Nanobody substitutions against subtilisin inhibitor 1

A phenylalanine on a beta strand supplies the only aromatic ring at this site on subtilisin inhibitor 1 from Triticeae. Around it lie a strand valine, a glycine-rich turn and a helix bearing small hydrophobic side chains. The structures and binding changes described here were predicted by a computational model, not observed in experiments.

Target sequence: MSTAKTSWPEVVGWPAAQAVTQVGTDRPDVAIEVLPSGTNVTPGFSNKRVRVFFDGTGSVEATPTVG

Starting nanobody, numbered sequentially along the chain: DVQLVESGGGLVQPGGSLRLSCAYSGSTSRLIIVDWYRQAPGKERELVAGIIIGFEGGADSTNYADSVKGRFTISRDSAKNTVYLQMNSLKPEDTAVYYCNALMERGSRAYAYWGQGTQVTVSS

Predicted structure:
């Protein structure tokens, strides 16, 4: 059964572009949304989506996860 | 397909200046963040400067590595699809290949791209 990666705690604090690269490498099947800190998002779950939130320095502020 | 092309590198004496350009192409992509990195021989690639593009009338935000603050300035010209790195007061320690790295949005999805790099050599 699938053991595909669903969480990237290791990219917290990375430049957002590097995190997007890592997520895309690990999961080429998912869409990657990149959002400023505090952006409101539509509720719901998708197994084909990862959201990456970045702070005012362009660094990833929270663990990206599939959802 | 998005292409990033760096230019403006070269050989310069200590104390001199260079301006690097990162030109990007791509018909429907929106620029989110551009970072400049550099890699000297035998060293890891390191972040030098970044610019976060202001969204919907917001101001751009810039950030710099401590080693270049006060000497390097990142800026952009949206009409020319180009981000610049102005490098002043260059030192031999700034010798490296410089890369731009762009985070762009196309169709509500983000993608990251690297250029091929441009060599900067500061010779004492």
């Amino acid at each position: 059964m699938s053991t595909a990666k669903t969480s990237w705690p290791e990219v917290v604090g990375w430049p957002a572009a590097q995190a997007v690269t890592q997520v895309g490498t690990d999961r080429p099947d998912v869409a990657i949304e990149v959002l400023p800190s505090g952006t409101n998002v539509t509720p719901g779950f998708s197994n084909k989506r990862v959201r990456v939130f970045f702070d005012g320095t362009g660094s990833v502020e929270a663990t990206p996860t599939v959802g | 397909d998005v292409q990033l092309v760096e230019s403006g590198g070269g050989l310069v004496q200590p104390g001199g200046s260079l301006r690097l350009s990162c030109a990007y192409s791509g018909s429907t992509s929106r620029l989110i963040i551009v970072d400049w990195y550099r890699q000297a021989p035998g060293k890891e690639r390191e972040l030098v400067a970044g610019i976060i593009i202001g969204f919907e009338g917001g101001a751009d935000s810039t950030n710099y590595a401590d080693s270049v603050k006060g000497r390097f300035t990142i800026s952009r010209d949206s009409a020319k699809n180009t981000v610049y790195l102005q490098m002043n007061s260059l030192k031999p320690e700034d010798t490296a290949v410089y890369y731009c790295n762009a985070l762009m949005e196309r169709g509500s999805r983000a993608y990251a791209y690297w250029g091929q790099g441009t060599q900067v050599t500061v010779s004492s």

At the start, the binder's I32, I33 and I52 gathered around that ring, target F54. In CDR3, L103 and A112 met the helix, while A110 made a backbone hydrogen bond with target I32. Framework Y37 hydrogen-bonded to target Q18. Each trial modified the best design so far, called the parent.

Trial 1 combined I33P in CDR1 with L103I and A112S in CDR3. I33 had touched target F54, L103 the helix and V34, and A112 target A17. For the binder carrying all three, predicted association was strongly disfavored relative to the parent. No reliable pose emerged, and no single substitution could be blamed.

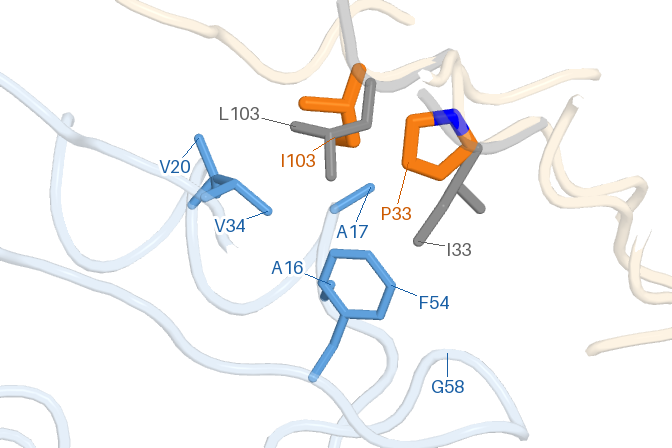
L103I and I33P laid onto the parent's pose, with old side chains gray, new ones orange, and target A16, A17, V20, V34, F54 and G58 blue. Only one of the repeated predictions is pictured each time, with dashes for its possible hydrogen bonds; a bond that most other predictions lack is treated as absent in the text.

Trial 2 made L103F, where the leucine had bridged target A16, A17 and V20 on the helix and V34 on the strand. For this variant, predicted affinity fell sharply. The binder could not be placed with confidence; a rigid ring may be too bulky for the space between helix and strand.

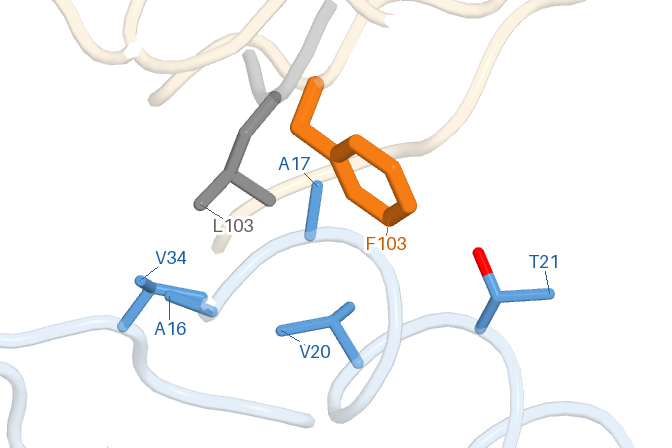
L103F with target A16, A17, V20, T21 and V34.

Trial 3, I33A, shortened a CDR1 side chain that had rested on target F54. With alanine, modelled association seemed to deteriorate badly, and the pose became uncertain. A methyl group probably could not cover the ring as isoleucine had.

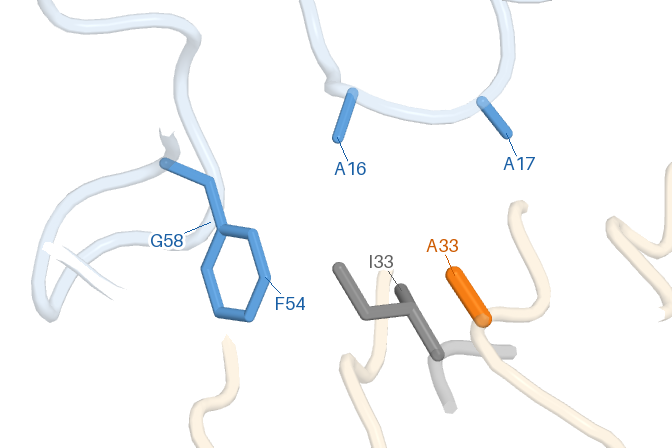
I33A with target A16, A17, F54 and G58.

Trial 4 introduced D35G at the end of CDR1, where the aspartate had only grazed target P15. With this substitution, the complex was predicted to be much less stable. No dependable pose remained, and so faint a contact does not explain the loss. Glycine may have loosened the binder's own strand.

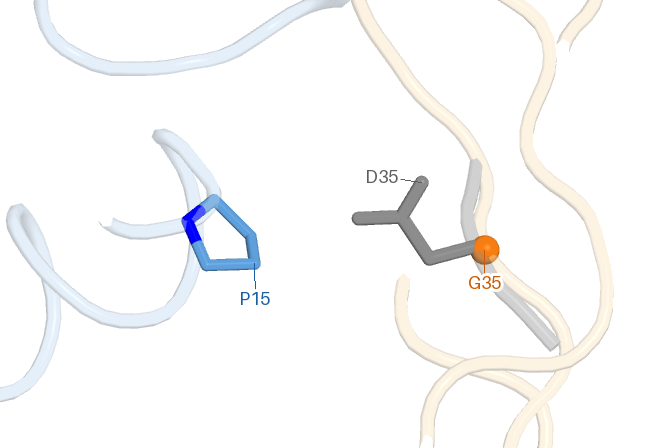
D35G laid onto the parent's pose, beside target P15.

Trial 5, L103K, replaced the leucine lying against target A16, A17, V20 and V34. For the binder carrying lysine, computed association was heavily disfavored, with no convincing arrangement of the complex. Burying a charge among these nonpolar side chains would probably cost hydration with nothing in return.

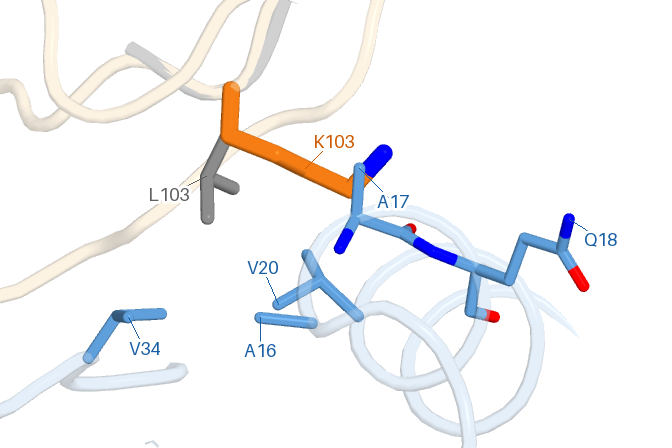
L103K laid onto the parent's pose, with target A16, A17, Q18, V20 and V34.

Trial 6 made L103I alone, at the same contact with the target's helix and V34. For this isomer, predicted affinity fell steeply, and no trustworthy pose was found. Size and hydrophobicity were essentially conserved, which points to shape: isoleucine branches next to the backbone, whereas leucine carries its fork farther out.

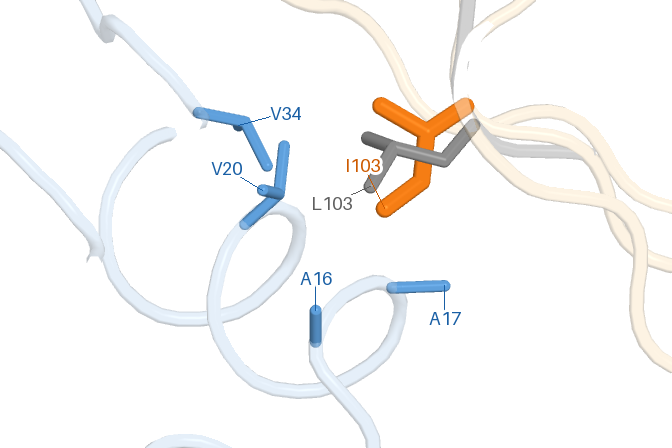
L103I with target A16, A17, V20 and V34.

Trial 7 joined I52L in CDR2 to L103I and A112W. I52 had lain across target F54 and the G56, T57, G58 turn, L103 against the helix and V34, and A112 against A17. With these, modelled association seemed to deteriorate severely, leaving the pose unresolved. L103I had been damaging alone, so the other two could not be judged.

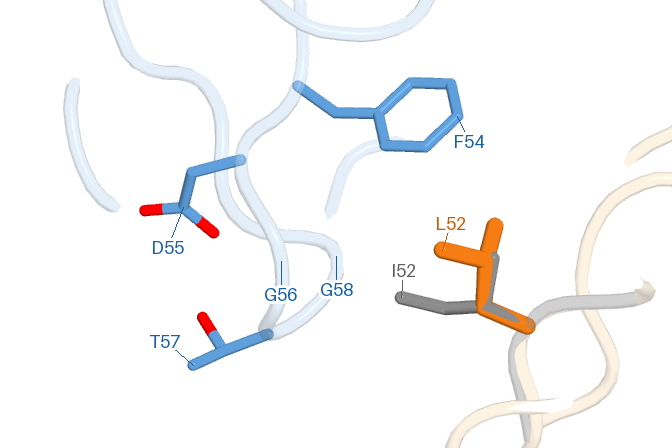
I52L laid onto the parent's pose, with target F54 through G58.

Trial 8 placed I52H where isoleucine had covered target F54 and the adjoining turn. Once the binder acquired histidine, the complex was expected to be far less stable. Its geometry was too uncertain to read, but a flat, polar imidazole was probably a poor replacement for aliphatic packing.

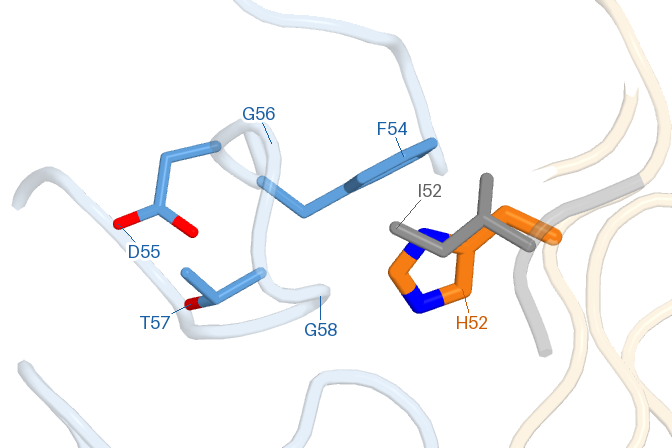
I52H with target F54 through G58.

Trial 9, A112V, enlarged a CDR3 residue that had touched only target A17. For the binder carrying valine, predicted association was strongly favored over the parent. V112 kept A17 and also reached target V20, so its extra methyl groups likely filled spare room against the helix. This design became the parent.

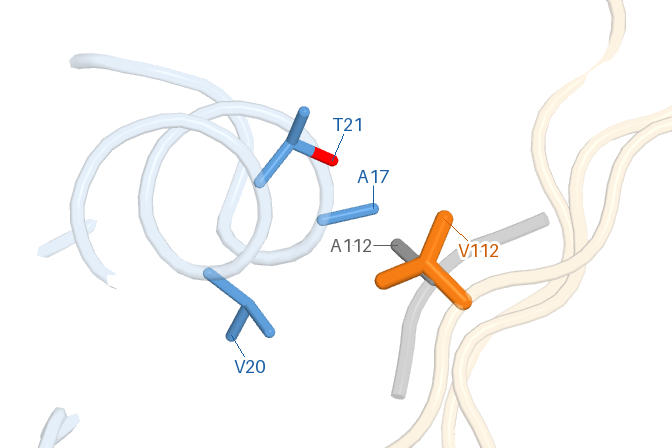
A112V with target A17, V20 and T21.

Trial 10 made V112Y, exchanging the valine on target A17 and V20 for an aromatic residue. For this variant, computed affinity dropped far below the parent's. The model settled on no clear pose, suggesting that room for a valine was not room for a phenol ring. V112 stayed.

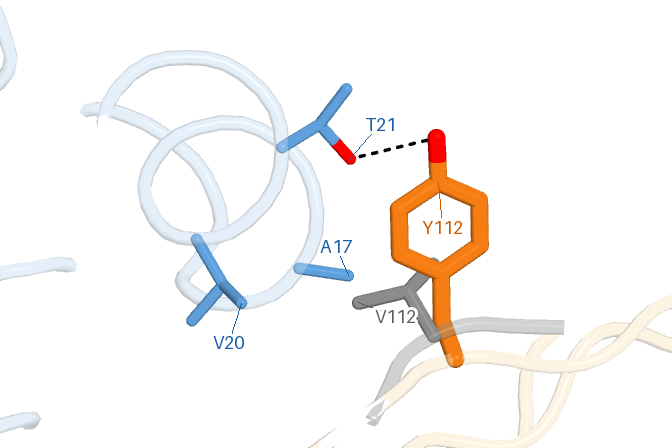
V112Y with target A17, V20 and T21.

Trial 11, I52D, changed the isoleucine against target F54 and the turn. With aspartate, predicted association seemed to worsen greatly, and no credible binding mode remained. A carboxylate would give up hydrophobic packing and might also be repelled by nearby target D55.

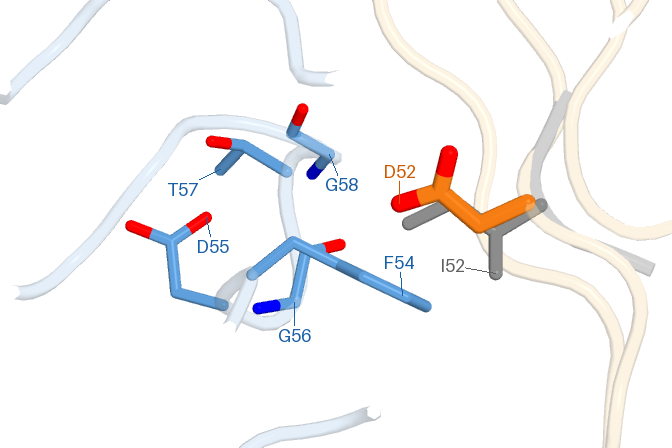
I52D laid onto the parent's pose, with target F54 through G58.

Trial 12 made S29Y in CDR1, at a serine with no lasting target contact. With tyrosine in place, the complex was predicted to be more stable. Y29 made no persistent contact either, so the interface does not explain the gain, though an effect on loop conformation is possible. S29Y was carried forward alongside A112V.

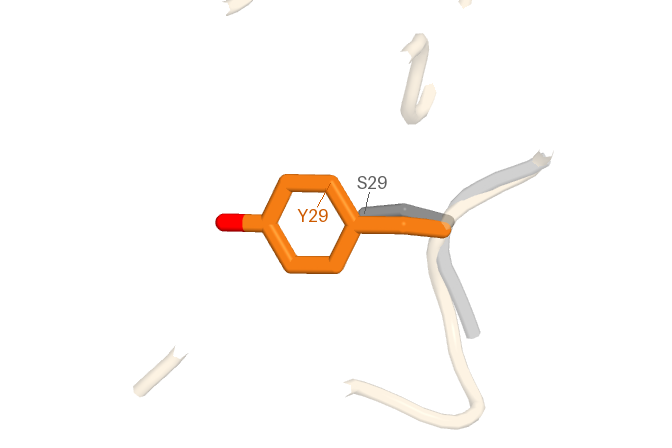
S29Y, with no target residue close enough to draw.

Trial 13, T28G, altered the neighboring CDR1 residue, which also lacked a steady target contact. For the binder carrying glycine, computed association was about on par with the parent. G28 stayed clear of the target, and a contact the parent had between binder A110 and target V20 disappeared, apparently at little cost. The parent was retained.

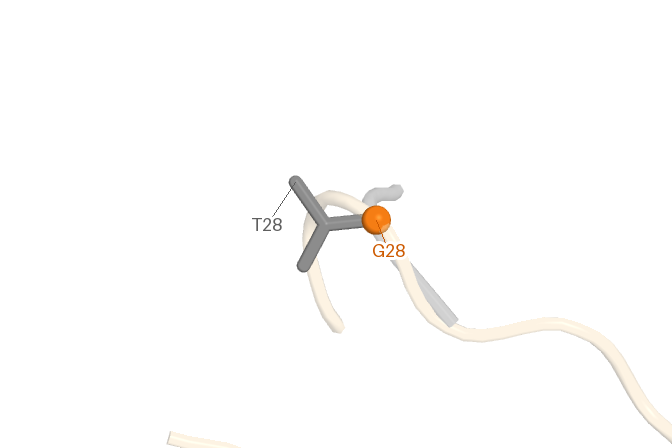
T28G, with no target residue near enough to show.

Trial 14 introduced I33T at the CDR1 contact with target F54. For the threonine variant, predicted affinity fell a long way. T33 no longer touched the target consistently. Threonine keeps the branching but is shorter and polar; taken with alanine, it suggested that this position needs enough hydrocarbon to reach the ring.

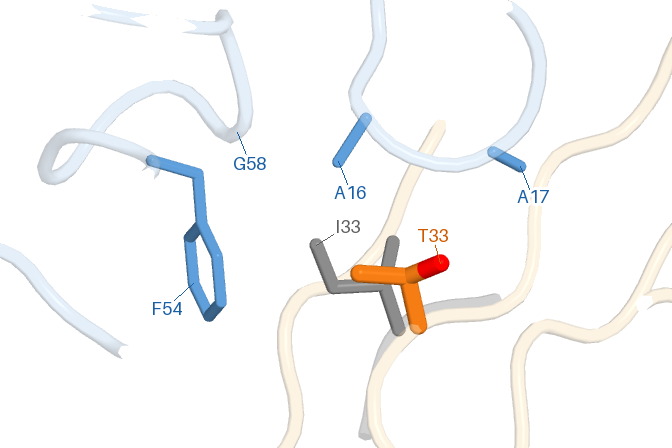
I33T with target A16, A17, F54 and G58.

Trial 15 combined I32V in CDR1 with I52V and F55R in CDR2. In the parent, binder I32 touched target F54, I52 covered F54 and the turn, and F55 had no regular partner on the target. With all three, modelled association seemed to improve, and they were carried forward.

V32 now touched target V34 as well as F54, while V52 kept F54 but let go of the turn. There, binder I33 gained a contact with target G58, and framework N63 with T57. R55 hydrogen-bonded to the backbone of target V34 and lay against P36. The arginine may have added an anchor, or the smaller valines allowed closer seating, but no variant separated these effects.

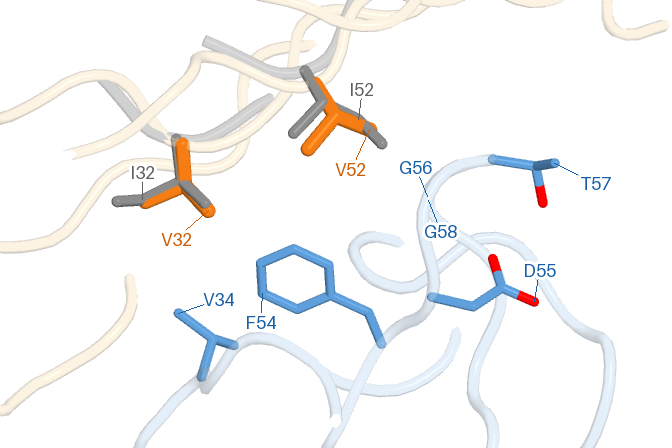
I52V and I32V with target V34 and F54 through G58.

Trial 16 made L103F, R109N and A110V in CDR3. L103 had bridged the target's helix and V34, and R109 had touched target A31. A110 had sat against target V20, I32 and V34, pairing backbones with I32. With these substitutions, the complex was predicted to be far less stable, and its pose was undetermined. L103F, costly alone in an earlier parent, may have been sufficient cause; the other two were never isolated.

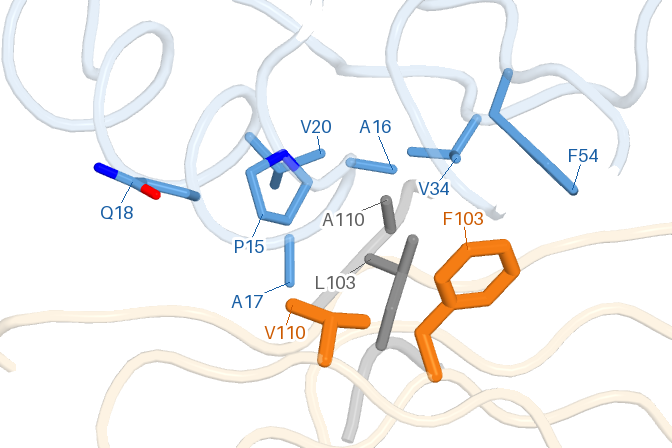
L103F and A110V with target P15, A16, A17, Q18, V20, V34 and F54.

The best design came from trial 15 and carried S29Y, I32V, I52V, F55R and A112V. Its predicted binding was far better than the starting nanobody's, and its interface was modelled with confidence.

Final sequence: DVQLVESGGGLVQPGGSLRLSCAYSGSTYRLVIVDWYRQAPGKERELVAGIVIGREGGADSTNYADSVKGRFTISRDSAKNTVYLQMNSLKPEDTAVYYCNALMERGSRAYVYWGQGTQVTVSS

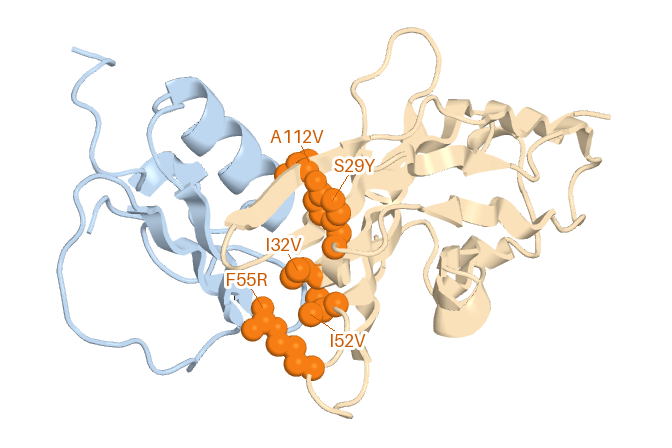
The whole final complex, with the target pale blue, the binder pale orange and side chains that differ from the start as orange spheres.

The predictions favored closely fitted aliphatic side chains on two neighboring patches. Around target F54, that meant isoleucine at binder position 33 and beta-branched hydrophobics at 32 and 52, both valine in the best design. Against the helix, it meant leucine at 103, reaching across to target V34, and valine at 112, covering A17 and V20. Hydrogen bonds bordered this core, from binder Y37 to target Q18, and from binder A110, R55, S61 and N63 to the target backbone at I32, V34, G56 and T57 respectively, although none was tested alone. Away from the contacts, tyrosine was favored over serine at binder position 29.

The predictions argued against shrinking binder I33 or making it polar, against histidine or aspartate at 52, against tyrosine at 112, and against glycine in place of D35. At 103 they disfavored a ring, a charge and even a shifted branch, suggesting that this target asks for a matching shape as well as a hydrophobic side chain.